User: The target is a DOG1 domain-containing protein from Mesangiospermae.

Target sequence: MLKTALFGRKKTAATPFAEFYKNWFNTLAATLLPQLRCTLTSFAAPPTLLSIQVEAMHHHLHTYYDALDEAAAADVAACLCPDWRNALEKPFLWLADLHPYLFTNLLRSFLDDQESSDDDDVGDHSDISEREEGVQMPWPVAAAWRSPSKVLTMRVDQIECGLRLMVPALAARVRQAQEKLVRDVGAEWESKEVVKAAMEAEMEEMVGVVVDANRLRRSVLADVLSVTNVYQAALFLEAVGIFLVGFRDEKLLEEFEDCERPINSSDPSATTF

Starting minibinder: MSLVEEFYEKIKKELEELIEDIDGEELSDRDRFKKIIVKYFDDNGDEVKEAKEIYFSFLFLHALKKYLDD

This is the structural model for those sequences.
Amino acid sequence: MLKTALFGRKKTAATPFAEFYKNWFNTLAATLLPQLRCTLTSFAAPPTLLSIQVEAMHHHLHTYYDALDEAAAADVAACLCPDWRNALEKPFLWLADLHPYLFTNLLRSFLDDQESSDDDDVGDHSDISEREEGVQMPWPVAAAWRSPSKVLTMRVDQIECGLRLMVPALAARVRQAQEKLVRDVGAEWESKEVVKAAMEAEMEEMVGVVVDANRLRRSVLADVLSVTNVYQAALFLEAVGIFLVGFRDEKLLEEFEDCERPINSSDPSATTF
Amino acid sequence: MSLVEEFYEKIKKELEELIEDIDGEELSDRDRFKKIIVKYFDDNGDEVKEAKEIYFSFLFLHALKKYLDD
Repeated sequence: MLKTALFGRKKTAATPFAEFYKNWFNTLAATLLPQLRCTLTSFAAPPTLLSIQVEAMHHHLHTYYDALDEAAAADVAACLCPDWRNALEKPFLWLADLHPYLFTNLLRSFLDDQESSDDDDVGDHSDISEREEGVQMPWPVAAAWRSPSKVLTMRVDQIECGLRLMVPALAARVRQAQEKLVRDVGAEWESKEVVKAAMEAEMEEMVGVVVDANRLRRSVLADVLSVTNVYQAALFLEAVGIFLVGFRDEKLLEEFEDCERPINSSDPSATTF
Repeated sequence: MSLVEEFYEKIKKELEELIEDIDGEELSDRDRFKKIIVKYFDDNGDEVKEAKEIYFSFLFLHALKKYLDD
């Protein structure tokens, strides 16, 4: 029937969230990230401008999670297996969005890169001339993560510890929901009504899990901004923006093979383990 | 070896190949992106595998839902 082919092609139309995400991403990539970067390299920009832009980036990220919570309430299955994500993004998804450890790994890298390697610079003078010809940053930006305080290090440790507790707790909720589904289906798997009711209960629990995962993601971002000064926060958010935009780099996507293919013969699996 | 471990090693190999194109300094946005994702994979291997197990379970449930709706 031609109606099946027509409806099948209509199923590939953009969802309301996919359309939101397209506009959201364009605002990040074409407006907010470039403005933040321009201010970070400006010797004339006041710190109040940088503070405004940090808040704009934070608000933009917060708006994304608000929209995702609404999308999950409407159709959590679509959010858990999102067709608006590309092959480079999908390996990094955890409960409908990027894994929050990406944020804490990035945060930790600012602390670790400045703590040891700069102190161990043995004064190779040929390297000094290479840096003098690069893009120069105002001193407050260039020094922002240098010699981090013990208080900052402790606060970053606390943020990381909080994630290490909450991420496994959410994963355990998912496993418990899956175990319940298996129990409910296993006794009466031939009943389509029993299987459908069990899947609806699973989807209802998963809405709560996704909302709670997004609350965790918002909390991590808010915590980072609460423990950092404006220069540290701006550099952190610039790196977040570069990371988010990088998933949509067409050259990288062309180089990256899709790992979602069904298991068959194993060209990529040297699997030496 | 599990399906998840197979996909993890494939992704890790592809990411390691991406980072080999970096000429030492983090001068471009693409190079900074590559360093960020490789570090995440290197530091969080068990969590990456768990996230992928969860994702595969949802692909299965999504397919089952489509079957029941037909």

All structures and binding outcomes here are computed predictions, not measurements.

With the starting binder as the reference, what does K39T+E47F do?

Advisor: Binder K39 in helix 2 rests against target S109, and E47 in helix 3 against target Y101. The design ranks far lower. It yields no reliable pose, so the contacts cannot explain the drop.

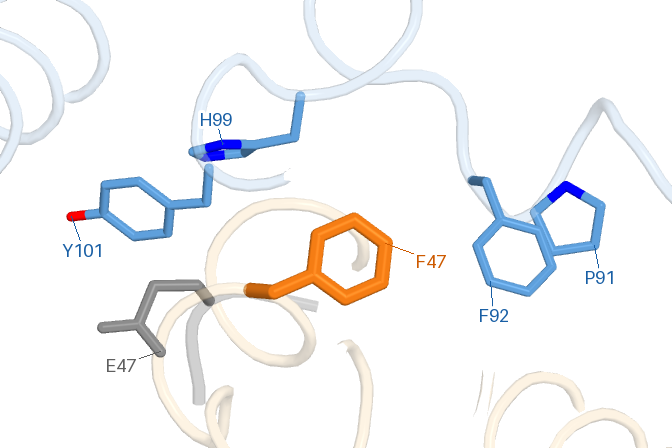
Binder E47F, with the old side chain gray, the new one orange and target P91, F92, H99 and Y101 blue. Throughout, dashed lines are the polar contacts of just the one model drawn; the text follows the consensus of the predictions, so the two can differ.

User: What about I36F+H62V?

Advisor: I36 in helix 2 touches target L106 and F243, while H62 in helix 3 only grazes target A77. Predicted affinity is higher, and this becomes the reference. F36 adds target A239, V62 meets target A77 and C81, and a shift in pose brings binder L3 onto the target. Both substitutions may improve nonpolar packing, though neither is tested alone.

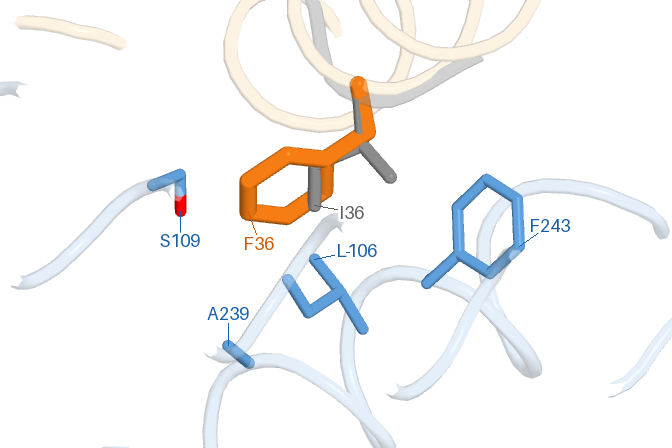
Binder I36F beside target L106, A239 and F243.

User: How does R30G+F58Y fare?

Advisor: R30 in helix 2 forms a salt bridge with target D249, and F58 in helix 3 sits among target L80, L95, V174 and M206. The pair is expected to hurt. G30 makes no lasting contact, while Y58 hydrogen-bonds to target E202 but leaves L95 and V174. The cost could be the missing salt bridge, a hydroxyl in a greasy pocket, or both.

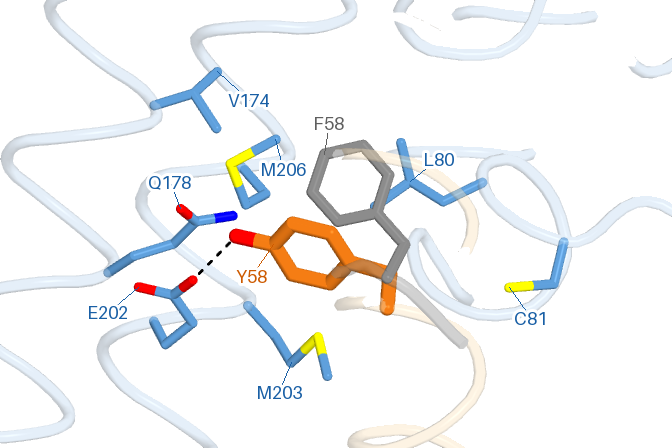
Binder F58Y among target L80, V174, E202 and M206.

User: And F33V+K39N?

Advisor: Both are in helix 2. F33 contacts target L88, F243, G246, F247 and L252, while K39 touches target N105 and S109 and pairs with D112. This design ranks lower. V33 picks up target I242 but no longer reaches L88, F247 or L252, and N39 has no stable partner. Valine is probably too small for this patch, and the lost charge pair may also matter.

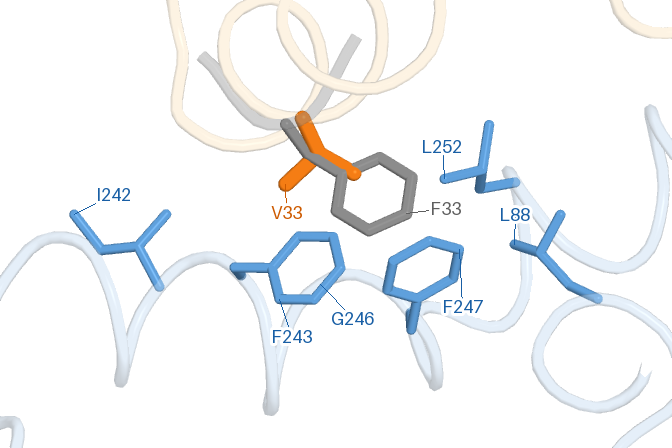
Binder F33V with target L88, I242, F243, F247 and L252.

User: What happens with K39Y+Y55L?

Advisor: K39 has its salt bridge to target D112, and Y55 in helix 3 leans on target C81. Predicted affinity is lower. Y39 lies along target N105, R108 and S109 and hydrogen-bonds to D112, while L55 only brushes the target. Looser packing at 55 or the loss of charge at 39 could be responsible.

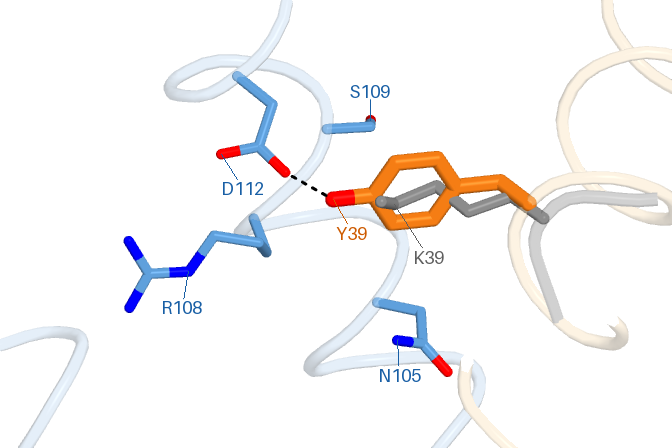
Binder K39Y near target N105, R108, S109 and D112.

User: What does D29L+Y55F do?

Advisor: D29 in helix 2 forms a salt bridge with target R37 and touches I242, and Y55 contacts target C81. The design ranks far lower, with no dependable pose to inspect. It removes a charge pair and a hydroxyl, but which matters is unresolved.

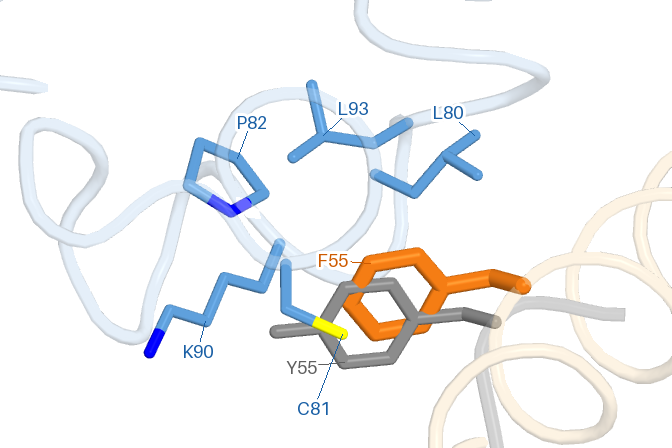
Binder Y55F near target L80, C81, P82, K90 and L93.

User: How about Y40A+Y55Q?

Advisor: Y40 in helix 2 nestles against target F92, Y101 and L102, with Y55 again on target C81. These substitutions are expected to hurt badly. A40 hardly reaches the target, while Q55 hydrogen-bonds to the backbone of target L80. One new bond probably cannot make up for the packing of two aromatic rings.

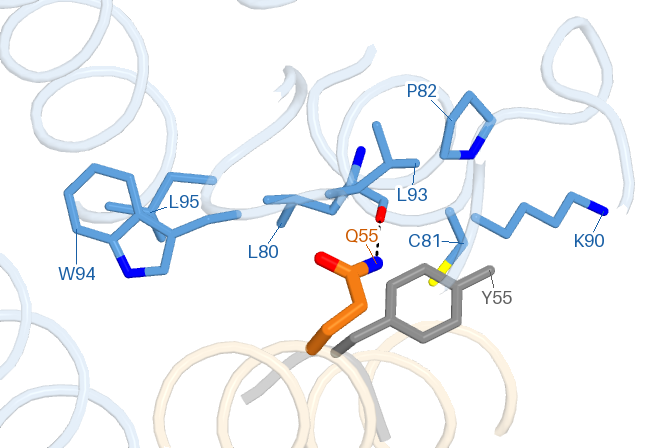
Binder Y55Q near target L80, C81, K90 and W94.

User: And E50W alone?

Advisor: E50 in helix 3 makes a salt bridge with target R175. The design ranks lower. W50 touches target W94, A171 and R175, but binder A51 loses its contact with W94. The charge pair seems to suit this spot better than a bulky ring, which may crowd its neighbor.

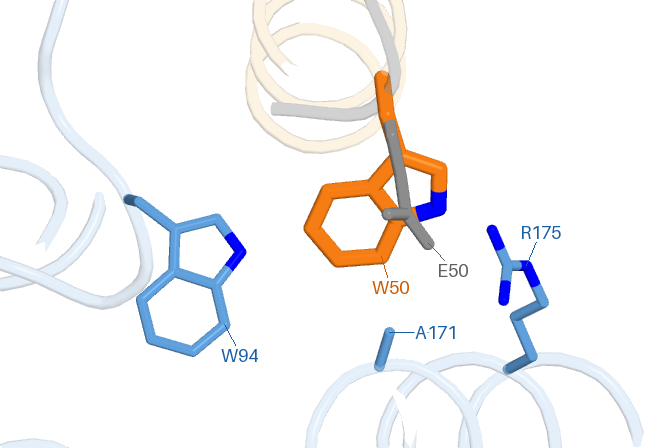
Binder E50W with target W94, A171 and R175.

User: What is the effect of E14K?

Advisor: E14 in helix 1 sits close to target E255, another negative charge. Predicted affinity is higher, so E14K joins I36F+H62V in the reference. K14 hydrogen-bonds to the backbone of target F256 and lies against F256 and C259. The pose shifts, with binder F7 and I11 gaining contacts as L3 lets go. The benefit may come from this new seating as much as from the charge.

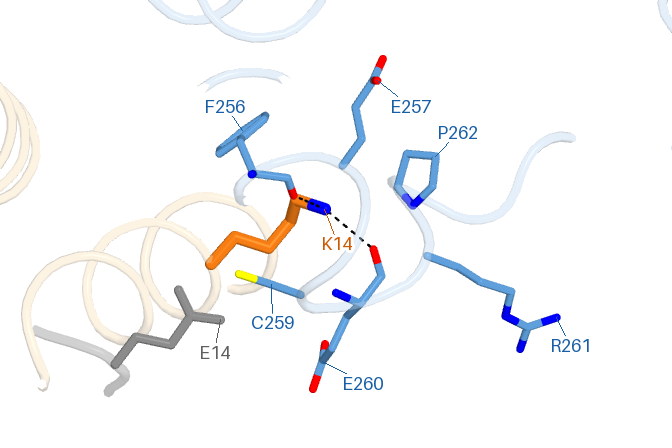
Binder E14K near target F256, C259 and E260, with the old binder laid onto the new pose.

User: How does R30E+F36Q compare?

Advisor: R30 pairs with target D249, and F36 now contacts target L102, N105, L106 and F243. This ranks far lower. E30 faces D249 with a like charge, and Q36 gains a hydrogen bond to target S109 but leaves L102 and N105. The pose moves, and binder K14 loses its backbone bond. Repulsion and reduced packing plausibly both contribute.

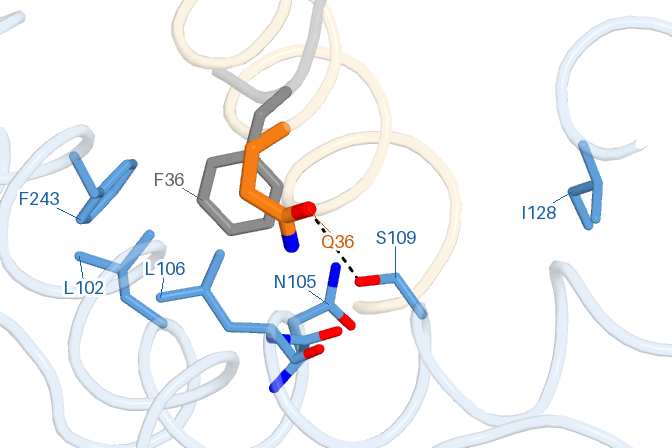
Binder F36Q among target L102, N105, L106, S109 and F243.

User: What about K14M?

Advisor: K14 touches target F256 and C259 and bonds to the F256 backbone. Predicted affinity is far lower. M14 still touches both residues but cannot donate that hydrogen bond, and binder L15, E17 and L18 lose contacts with them. This suggests that a polar tip here helps seat helix 1.

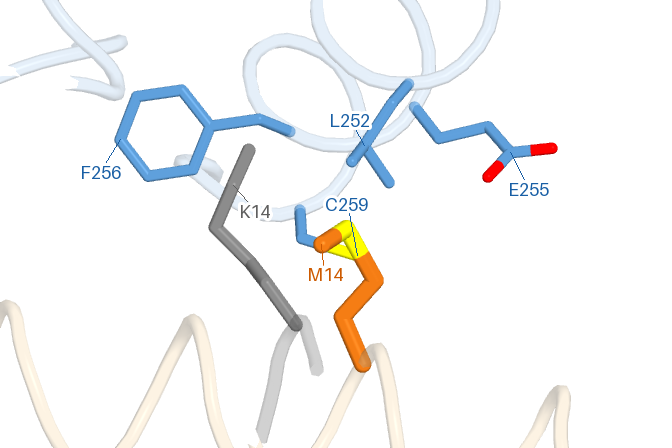
Binder K14M near target E255, F256 and C259, with the old binder laid onto the new pose.

User: And L27Y?

Advisor: L27 lies in the loop before helix 2 and has no regular target partner. The design ranks about the same, so the reference stays. Y27 reaches target E132, while binder L64 loses target M199. The added loop contact appears to bring little net benefit.

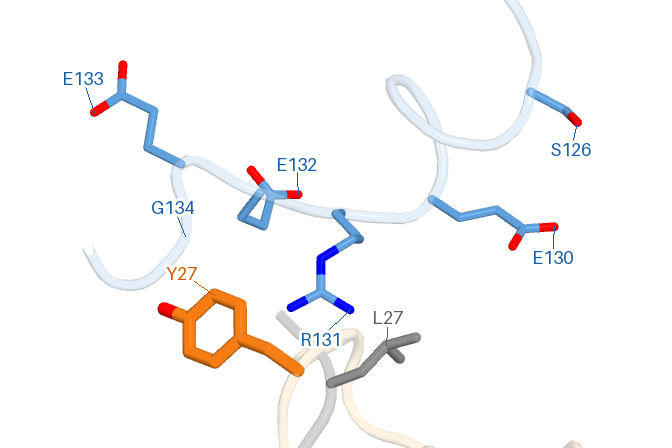
Binder L27Y near target E130, R131, E132 and E133.

User: What does E50M+Y55P do?

Advisor: In helix 3, E50 pairs with target R175 and Y55 rests on target C81. The combination is expected to hurt greatly. In a shifted pose, M50 holds no contact and P55 just skims C81. The salt bridge is gone and proline probably distorts the helix, though their effects cannot be separated.

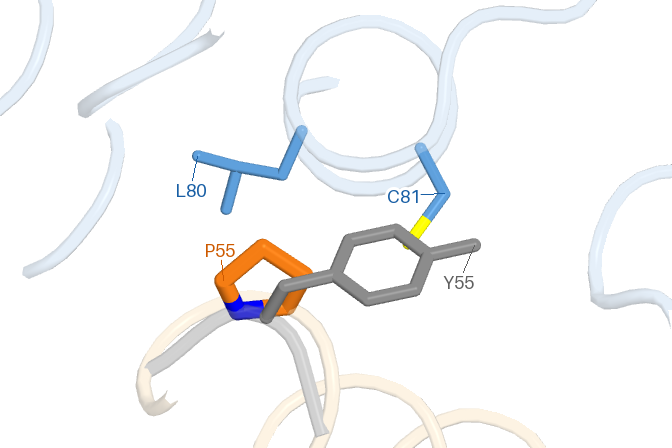
Binder Y55P beside target L80 and C81.

User: How does K14E+Y40F fare?

Advisor: K14 bonds to the backbone of target F256, and Y40 touches target F92, Y101, L102 and N105. Predicted affinity is essentially unchanged, and the reference is kept. F40 retains those partners and adds target H99, so the hydroxyl looks dispensable. E14 loses the bond and approaches the like-charged target E260, yet still lies against F256 and C259. Either F40 offsets a cost, or this pose tolerates either charge at 14.

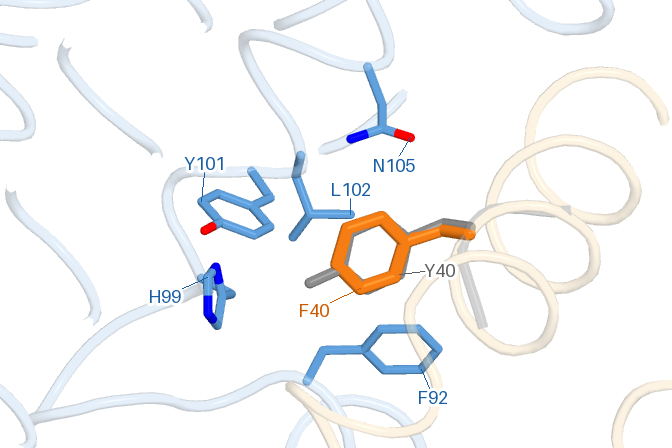
Binder Y40F among target F92, H99, Y101, L102 and N105.

User: What about G24E+K52I?

Advisor: Neither G24, in the loop after helix 1, nor K52, in helix 3, keeps contact with the target. The design ranks higher and becomes the reference. The new residues have no steady partners either. Elsewhere, binder F41 gains target P91 and V62 gains target C81, while other contacts lapse. The contacts do not clearly explain the result, which may reflect an effect on the binder's own shape.

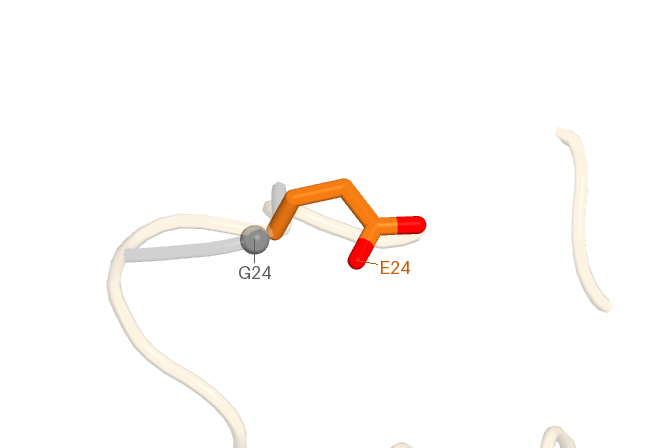
Binder G24E, with no target residue close enough to be drawn.

User: And F36H+I37A?

Advisor: In helix 2, F36 contacts target L102, N105, L106 and F243, and I37 contacts target F92 and F247. The ranking is about level, leaving the reference in place. H36 keeps the same partners and hydrogen-bonds to the L102 backbone, while A37 retains only F92. Histidine's ring seems able to stand in for phenylalanine, and its bond may balance the lost packing.

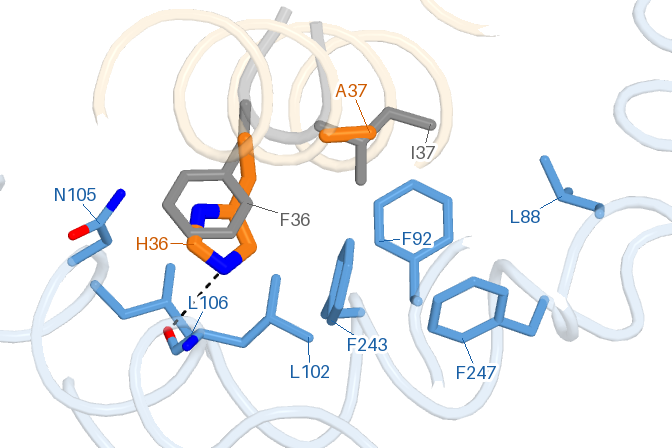
Binder F36H+I37A with target F92, L102, N105, L106, F243 and F247.

User: Which design ranks highest overall, and what does this target want from a binder?

Advisor: The design carrying E14K+G24E+I36F+K52I+H62V ranks highest, far above the start, and its interface is predicted with confidence.

Its sequence: MSLVEEFYEKIKKKLEELIEDIDEEELSDRDRFKKFIVKYFDDNGDEVKEAIEIYFSFLFLVALKKYLDD

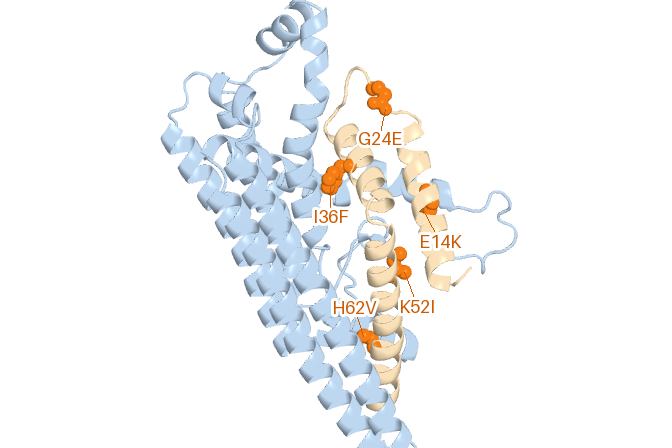
The whole final complex, with the target pale blue, the binder pale orange and side chains that differ from the start as orange spheres.

The predictions favor a broad nonpolar interface. On binder helix 2, that means rings at 33, 36 and 40, facing target F92, L102, L106, F243 and F247. H36 and F40 are each tolerated alongside a second substitution. On helix 3, the favored design places F58 among target L80, L95, V174 and M206, V62 against target A77 and C81, and L61, L64 and L68 around target M199.

Around this core, they favor keeping binder D29, R30 and E50 paired with target R37, D249 and R175, respectively. On helix 1, they favor K14, which in the top design bonds to the backbone of target F256 and pairs with target E260, although E14 ranks similarly when combined with F40. E24 and I52 are favored together, for unclear reasons.

The clearest substitutions to avoid are K14M and E50W, each predicted to hurt alone. Evidence from pairs also argues against shrinking 33 or 40, putting glutamine at 36 or tyrosine at 58, and removing the charges at 29 or 30. Every design replacing K39 or Y55 ranks lower too, but neither is changed alone or makes a steady contact in the top design, so keeping them is a precaution.